The target was RelE, the mRNA-degrading endonuclease and toxin of the RelBE toxin-antitoxin system of Enterobacterales.

Target sequence: MTTVIKWKTRAVKDLRALPSQDQKPVREKVNALQAYPDIHGLDIKKLTDKNGQYRLRVKNYRVLFEMEGGEIVVIDILRILRRTSTTY

Starting minibinder sequence: GAEEIARMLEEIAAEQNEDVMFERFESAMEEIEKVRNDPEAIERLIRTTRRLMREQRRRSAAAGGGEPVLSLLALLLALIEDQLLAYRRANQ

A model of the two together, with the target as the first chain:
């Protein structure tokens, strides 16, 4: 089974805006999604109000992604959001 | 191929409009994905990106700016390196 990660432009902008010390940890956890379906141990939650959307938690960040099945599984990274006292 | 993608990387490094820069970045990543099973092409693109970063650092030092281009090239390099690591893990 082949799983590929595609970074959407908005997610790349989000990643670039993170503190430099957080960029690699976030990328590493996102890259771990390539082991799908063997992604036990990743903090993933399916979003109930959107078909095919998920949230991966890394440190104080939430990575929003979509997943489409097929011969190749495609994981689209949509956003990286920082949790603060006023966020989501 | 790798040579076409290398030109796309050079166009990113030369671009001054940030919106166009990100548009070119997205196009480049789509083409880089197509060579995900060609480690020699990926390694060549890593070398090209590193060269472009060295050139950009020299420009930035002289001008006292250019951080947006350099930060995007650094991110691009990291993403291409991730793709090489993914290839190596899949073929162990």
């Amino acid at each position: 089974m082949t799983t590929v990660i595609k970074w959407k432009t908005r997610a790349v902008k989000d990643l670039r805006a993170l503190p430099s010390q957080d960029q690699k940890p976030v990328r590493e956890k996102v890259n771990a999604l390539q082991a799908y379906p063997d992604i036990h141990g990743l903090d993933i939650k399916k979003l109930t109000d959107k078909n095919g959307q998920y949230r991966l938690r890394v440190k104080n960040y939430r990575v929003l992604f979509e997943m489409e099945g097929g011969e190749i599984v495609v994981i689209d990274i949509l956003r990286i959001l920082r949790r603060t006292s006023t966020t989501y | 191929g790798a040579e076409e993608i290398a030109r796309m990387l050079e166009e990113i490094a030369a671009e001054q409009n940030e919106d166009v820069m990100f548009e070119r970045f997205e196009s480049a990543m789509e083409e880089i994905e197509k060579v995900r099973n060609d480690p020699e092409a990926i390694e060549r693109l890593i070398r090209t990106t590193r060269r472009l970063m060295r050139e950009q650092r020299r420009r930035s030092a002289a001008a006292g700016g250019g951080e947006p281009v350099l930060s995007l090239l650094a991110l691009l390099l990291a993403l291409i390196e991730d793709q090489l690591l993914a290839y190596r893990r899949a073929n162990q």

All structures and outcomes described here were computed rather than measured, and real binding may differ.

The first step paired the binder mutations E18D and F22L, and their predicted effect was to reduce binding. In the starting design, which served as the baseline, E18 formed a salt bridge with target R16, while F22 lay against target T9, K13 and R16. The variant could not be placed reliably on the target. Both side chains had become smaller, but neither could be blamed alone.

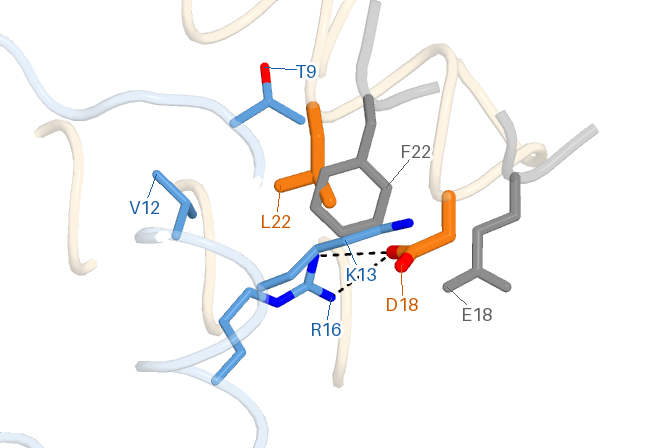
E18D and F22L are shown near target T9, V12, K13 and R16, with old side chains gray, new ones orange and target residues blue. Dashes in these pictures mark polar contacts in a single prediction; the discussion ignores those that don't recur across predictions.

F22M appeared in the model to leave the binder about as potent as the baseline, and it was not adopted. Methionine kept only the contact with target K13, while binder L72 picked up target R16. A flexible, nonpolar side chain thus seemed an adequate substitute for the ring.

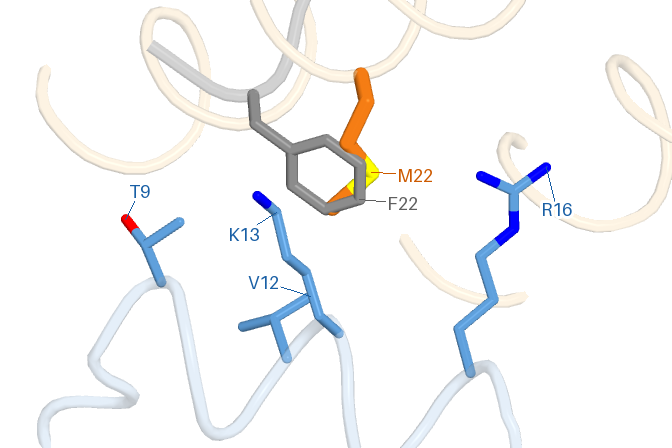
F22M is shown with target T9, V12, K13 and R16.

Together, F25W and A78I were expected to weaken binding greatly. F25 had rested on target V12 and A78 on target R27, and no dependable complex emerged once both were enlarged. Crowding at either site was a plausible cause.

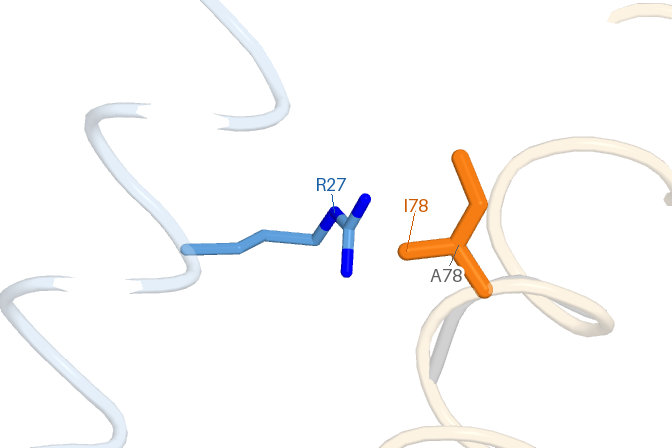
A78I is overlaid on the baseline pose beside target R27.

Predicted binding after L79E was sharply reduced. The leucine had packed against target W7, whereas the glutamate variant had no clear binding mode. Burying a carboxylate beside an indole ring probably cost hydration that the site could not repay.

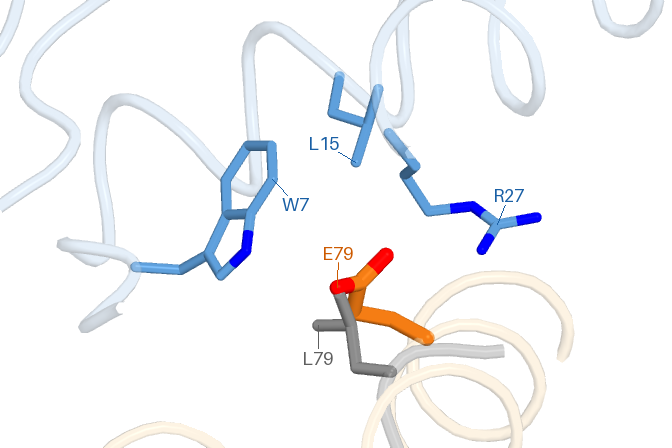
L79E is overlaid on the baseline pose among target W7, L15 and R27.

Once R36T was in the sequence, computed affinity was far lower. From a binder loop, R36 had reached target V4, but with threonine the binder's placement became uncertain. The shorter side chain may have lacked the reach, although one contact hardly explained so large a loss.

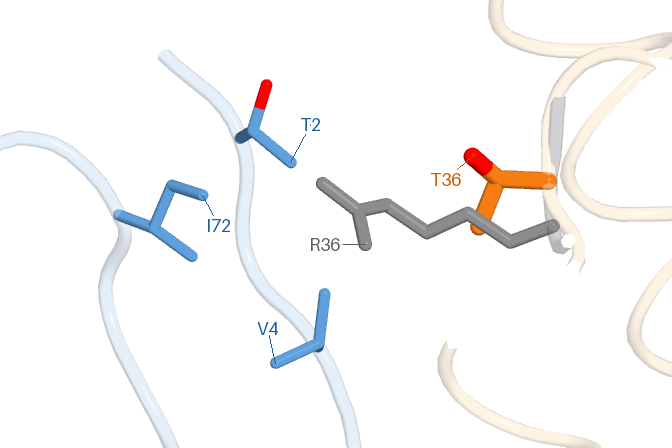
R36T is superimposed on the baseline pose near target T2, V4 and I72.

What F22N did, in the model, was reduce binding. No trustworthy arrangement replaced the ring's contacts with target T9, K13 and R16. Since methionine had been tolerated, asparagine was probably too short or too polar to cover the hydrocarbon portions of these residues.

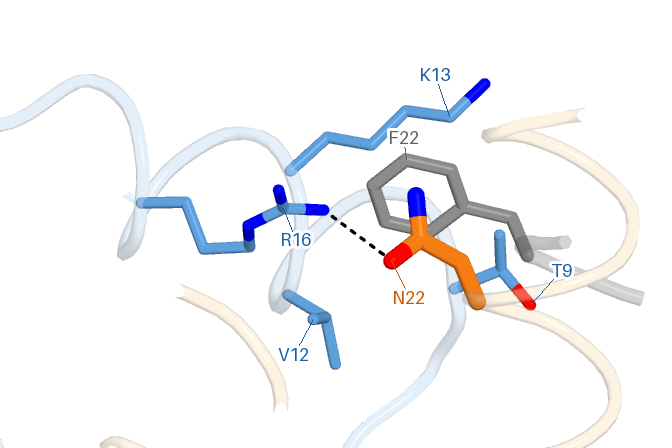
F22N is shown with target T9, V12, K13 and R16.

L75E was predicted to render the binder far less potent than the baseline. L75 had nestled against target V12, L15 and R16, and the variant found no settled position. Although glutamate can pair with arginine, the two aliphatic neighbors likely made this a poor place for a charge.

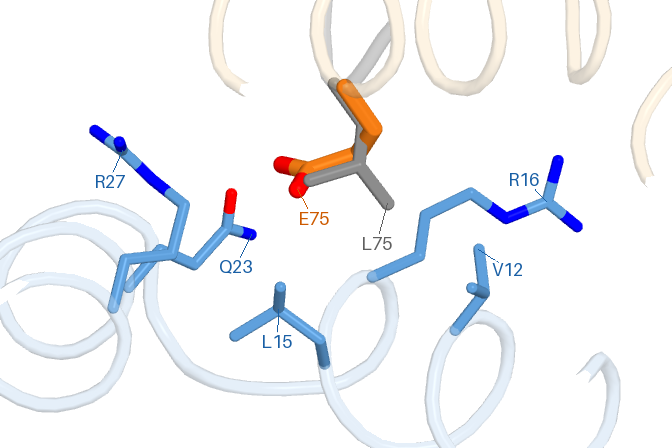
L75E is overlaid on the baseline pose with target V12, L15, R16, Q23 and R27.

The next step combined E26Q and P68G, which were expected to weaken binding severely. E26 had hydrogen-bonded to target T9, and the backbone of P68 to target R16. The new complex was too uncertain to interpret, so the lost charge, a backbone loosened by glycine, or both could have been responsible.

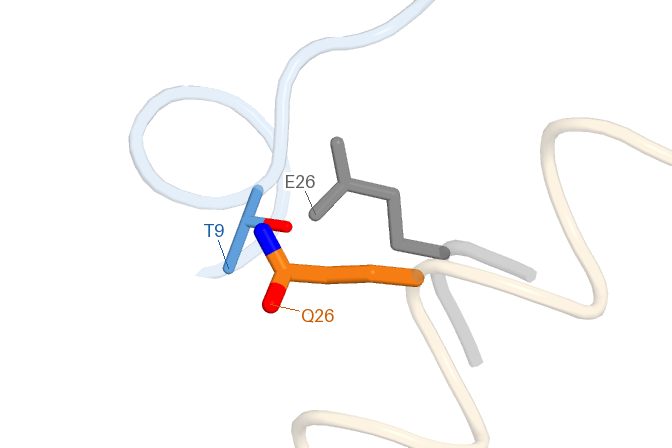
E26Q is superimposed on the baseline pose beside target T9.

Modelled binding after L76V was greatly improved, and this variant became the baseline. Neither leucine nor valine at this position in helix 4 touched the target consistently. Elsewhere, binder F22 exchanged target R16 for V12, binder E33 gained a salt bridge with target K6, and binder L72 met target R16, while binder R36 left target V4. The smaller side chain may have let the helices settle differently, an indirect effect that the contacts could only suggest.

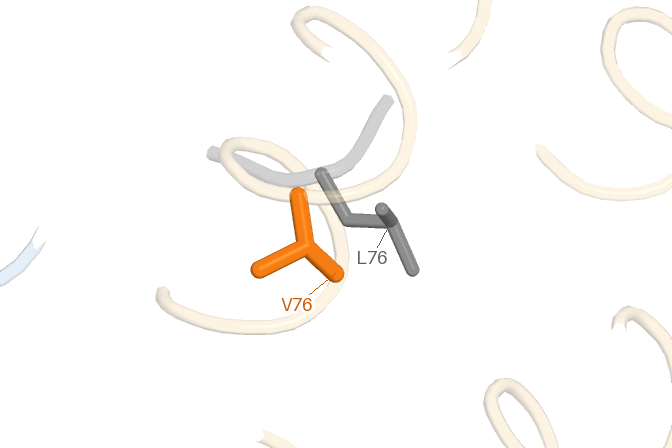
L76V is shown with no target residue close enough to draw.

With A86I added, predicted affinity was much lower. Alanine had only grazed target V4 and Q34, whereas isoleucine pressed on target N31 and Q34 and the binder shifted. Binder F22 and E33 gained packing on target R16 and V4, respectively, but the salt bridge to target K6 broke, and binder L72 and L75 both lost R16. The added bulk apparently pushed the binder out of a better fit.

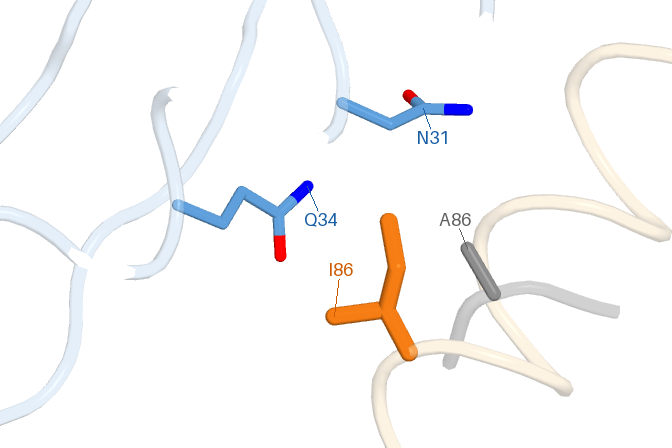
A86I is shown near target N31 and Q34, with the old binder laid onto the new pose.

The computed effect of L79Q was a steep reduction in binding. In this baseline L79 touched target W7, V12 and R27, and its replacement left no credible complex. Neutral glutamine had now fared as poorly as glutamate, which pointed to a need for nonpolar surface rather than merely an absence of charge.

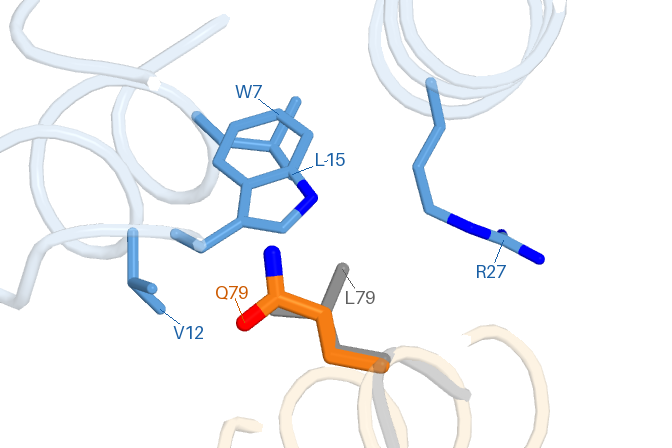
L79Q is overlaid on the baseline pose among target W7, V12, L15 and R27.

F22P appeared in the model to make the binder much less potent. The ring had covered target T9, V12 and K13, and the proline variant could not be positioned with confidence. Proline offers less surface and lacks a backbone amide hydrogen, so it may also have disturbed helix 2.

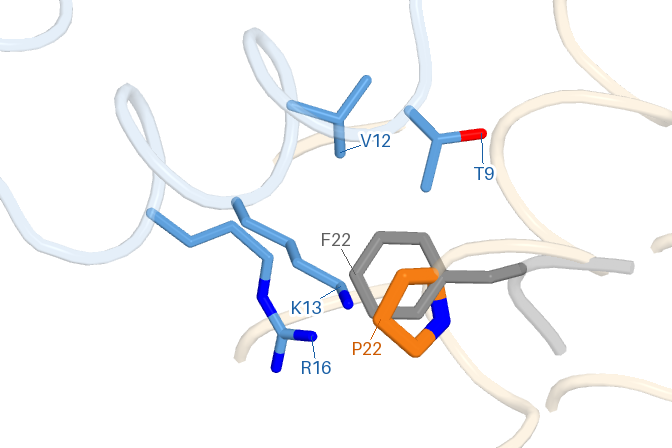
F22P is shown with target T9, V12, K13 and R16.

L72D was expected to weaken binding. Aspartate still lay against target R16, as leucine had, but formed no salt bridge, and the hydrogen bond from the backbone of binder P68 to that arginine disappeared. A nearby opposite charge seemed a poor trade for the existing arrangement.

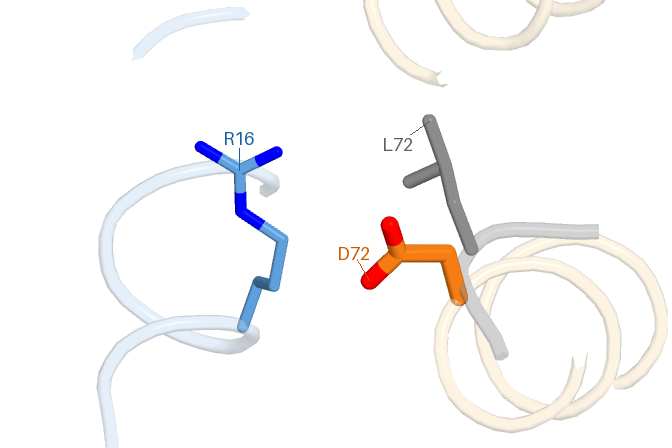
L72D is shown beside target R16.

After F22Q, predicted binding was greatly reduced. The contacts with target T9, V12 and K13 gave way to an ill-defined complex. Glutamine is close to methionine in size, so polarity was the likelier problem, though the two were tested on different baselines.

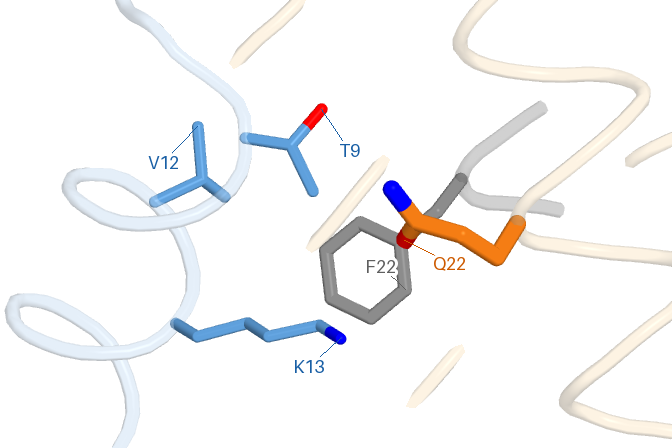
F22Q is superimposed on the baseline pose near target T9, V12 and K13.

Once P68Y was introduced, computed affinity was far lower. Proline had offered its backbone to target R16, and the tyrosine variant had no reliable placement. Any residue can supply a backbone carbonyl, so proline's contribution may have been to hold that group in position.

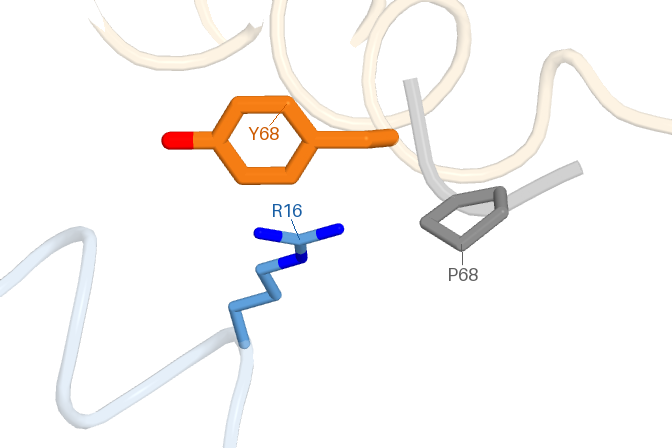
P68Y is overlaid on the baseline pose beside target R16.

What Y87F did, by prediction, was boost binding, and it joined L76V in the baseline. Tyrosine had touched target V4, while phenylalanine covered both T2 and V4. Binder A90 lost target T2, but binder E33 and R36 gained packing on target V4 and I72, respectively, and binder Q83 formed a hydrogen bond with target Q34. Removing the hydroxyl probably let the ring sit more snugly on the target's strand.

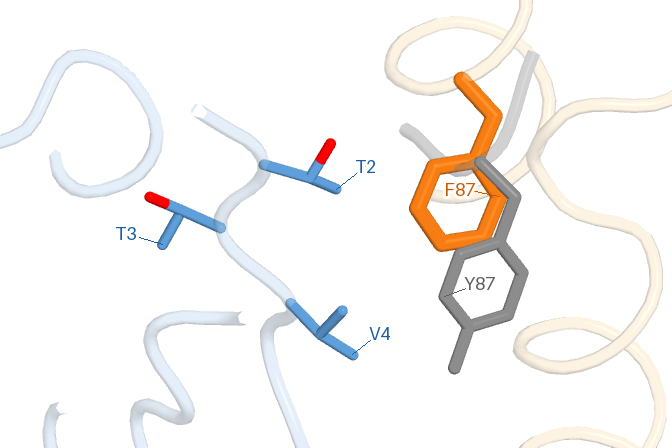
Y87F is shown with target T2, T3 and V4.

E18Q with F25E was predicted to leave the binder far less potent. E18 had paired with target R16, and F25 by now rested on target W7. The variant yielded no convincing complex. One mutation removed a complementary charge and the other put a charge against an aromatic ring, so either could have hurt.

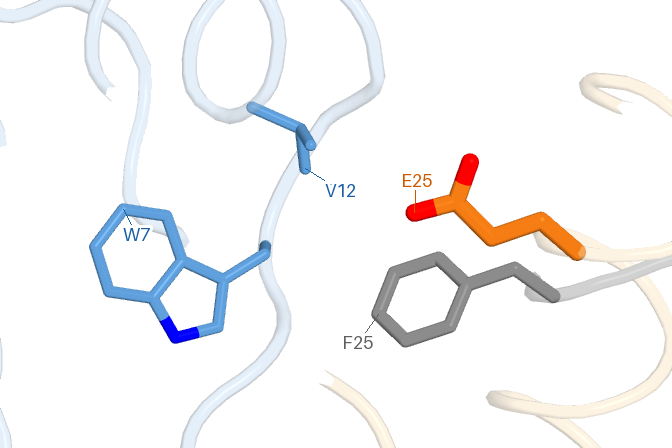
F25E is overlaid on the baseline pose near target W7 and V12.

F22L with E33V was expected to improve binding, and both mutations were carried forward. Leucine preserved the contacts with target T9, V12 and K13, while valine stayed on target V4 and gave up the salt bridge to K6. Binder D19 gained a salt bridge with target K13 and binder S71 a hydrogen bond with target R16, although binder R36 left target I72. Nonpolar side chains seemed to suit both sites, but the credit could not be divided. The earlier loss with F22L may have reflected its partner, E18D, or the different baseline.

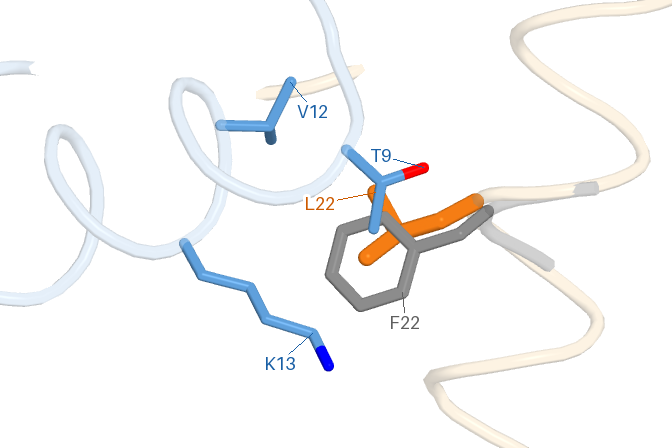
F22L is shown with target T9, V12 and K13.

When P68Y was tried on this baseline, modelled binding was reduced, and the mutation was set aside. Tyrosine kept the backbone hydrogen bond to target R16 and also packed against it. Binder E30 gained a salt bridge with target K6, and binder R36 returned to target I72. These added contacts did not explain the loss, which again might have reflected the value of proline's rigidity.

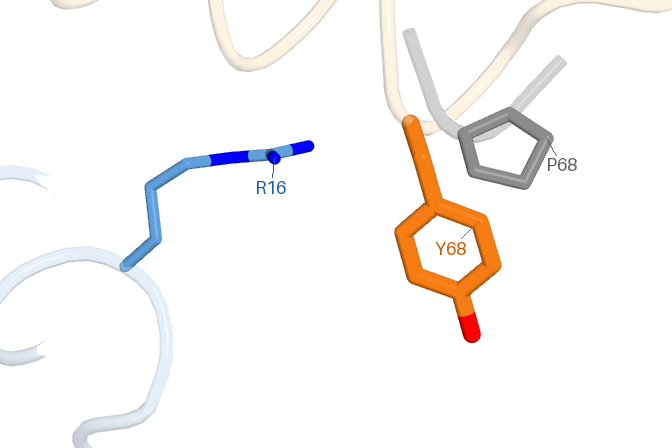
P68Y is shown beside target R16.

The best design of the series carried F22L, E33V, L76V and Y87F. Its interface was modelled with confidence, and it was predicted to bind far better than the starting design.

Final sequence: GAEEIARMLEEIAAEQNEDVMLERFESAMEEIVKVRNDPEAIERLIRTTRRLMREQRRRSAAAGGGEPVLSLLALVLALIEDQLLAFRRANQ

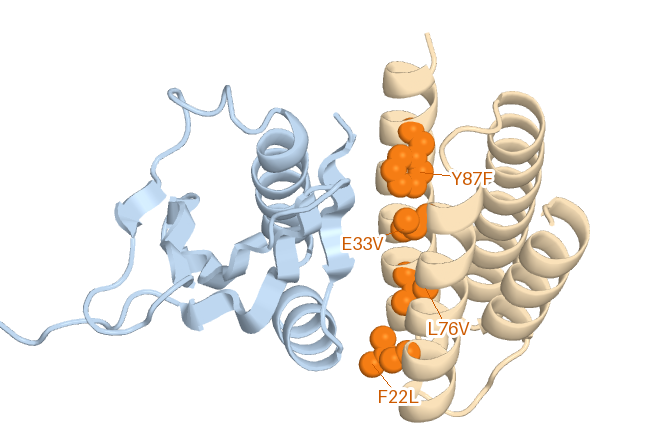
The final complex is shown with the target pale blue, the binder pale orange and the side chains that differ from the start as orange spheres.

The predictions favored a binder that laid nonpolar side chains from helices 2 and 4 across RelE. At the center, binder F25, L75 and L79 covered target W7, V12 and L15. Binder position 22 suited phenylalanine, methionine or leucine near target K13, while binder F87 and V33 met the target strand around V4. Away from direct contact, valine was preferred to leucine at binder position 76.

Polar contacts surrounded this core in the best model. Binder E18, D19 and D82 formed salt bridges with target R16, K13 and R27, respectively. Hydrogen bonds linked binder E26 to target T9, binder Q83 to target I5 and Q34, and binder S71 and the P68 backbone to target R16. Within the binder, the predictions also favored keeping arginine at 36, proline at 68 and leucine at 72. They disfavored polar side chains at 22, 75 and 79, proline at 22, a bulky isoleucine at 86, and the enlargement of 25 and 78 together.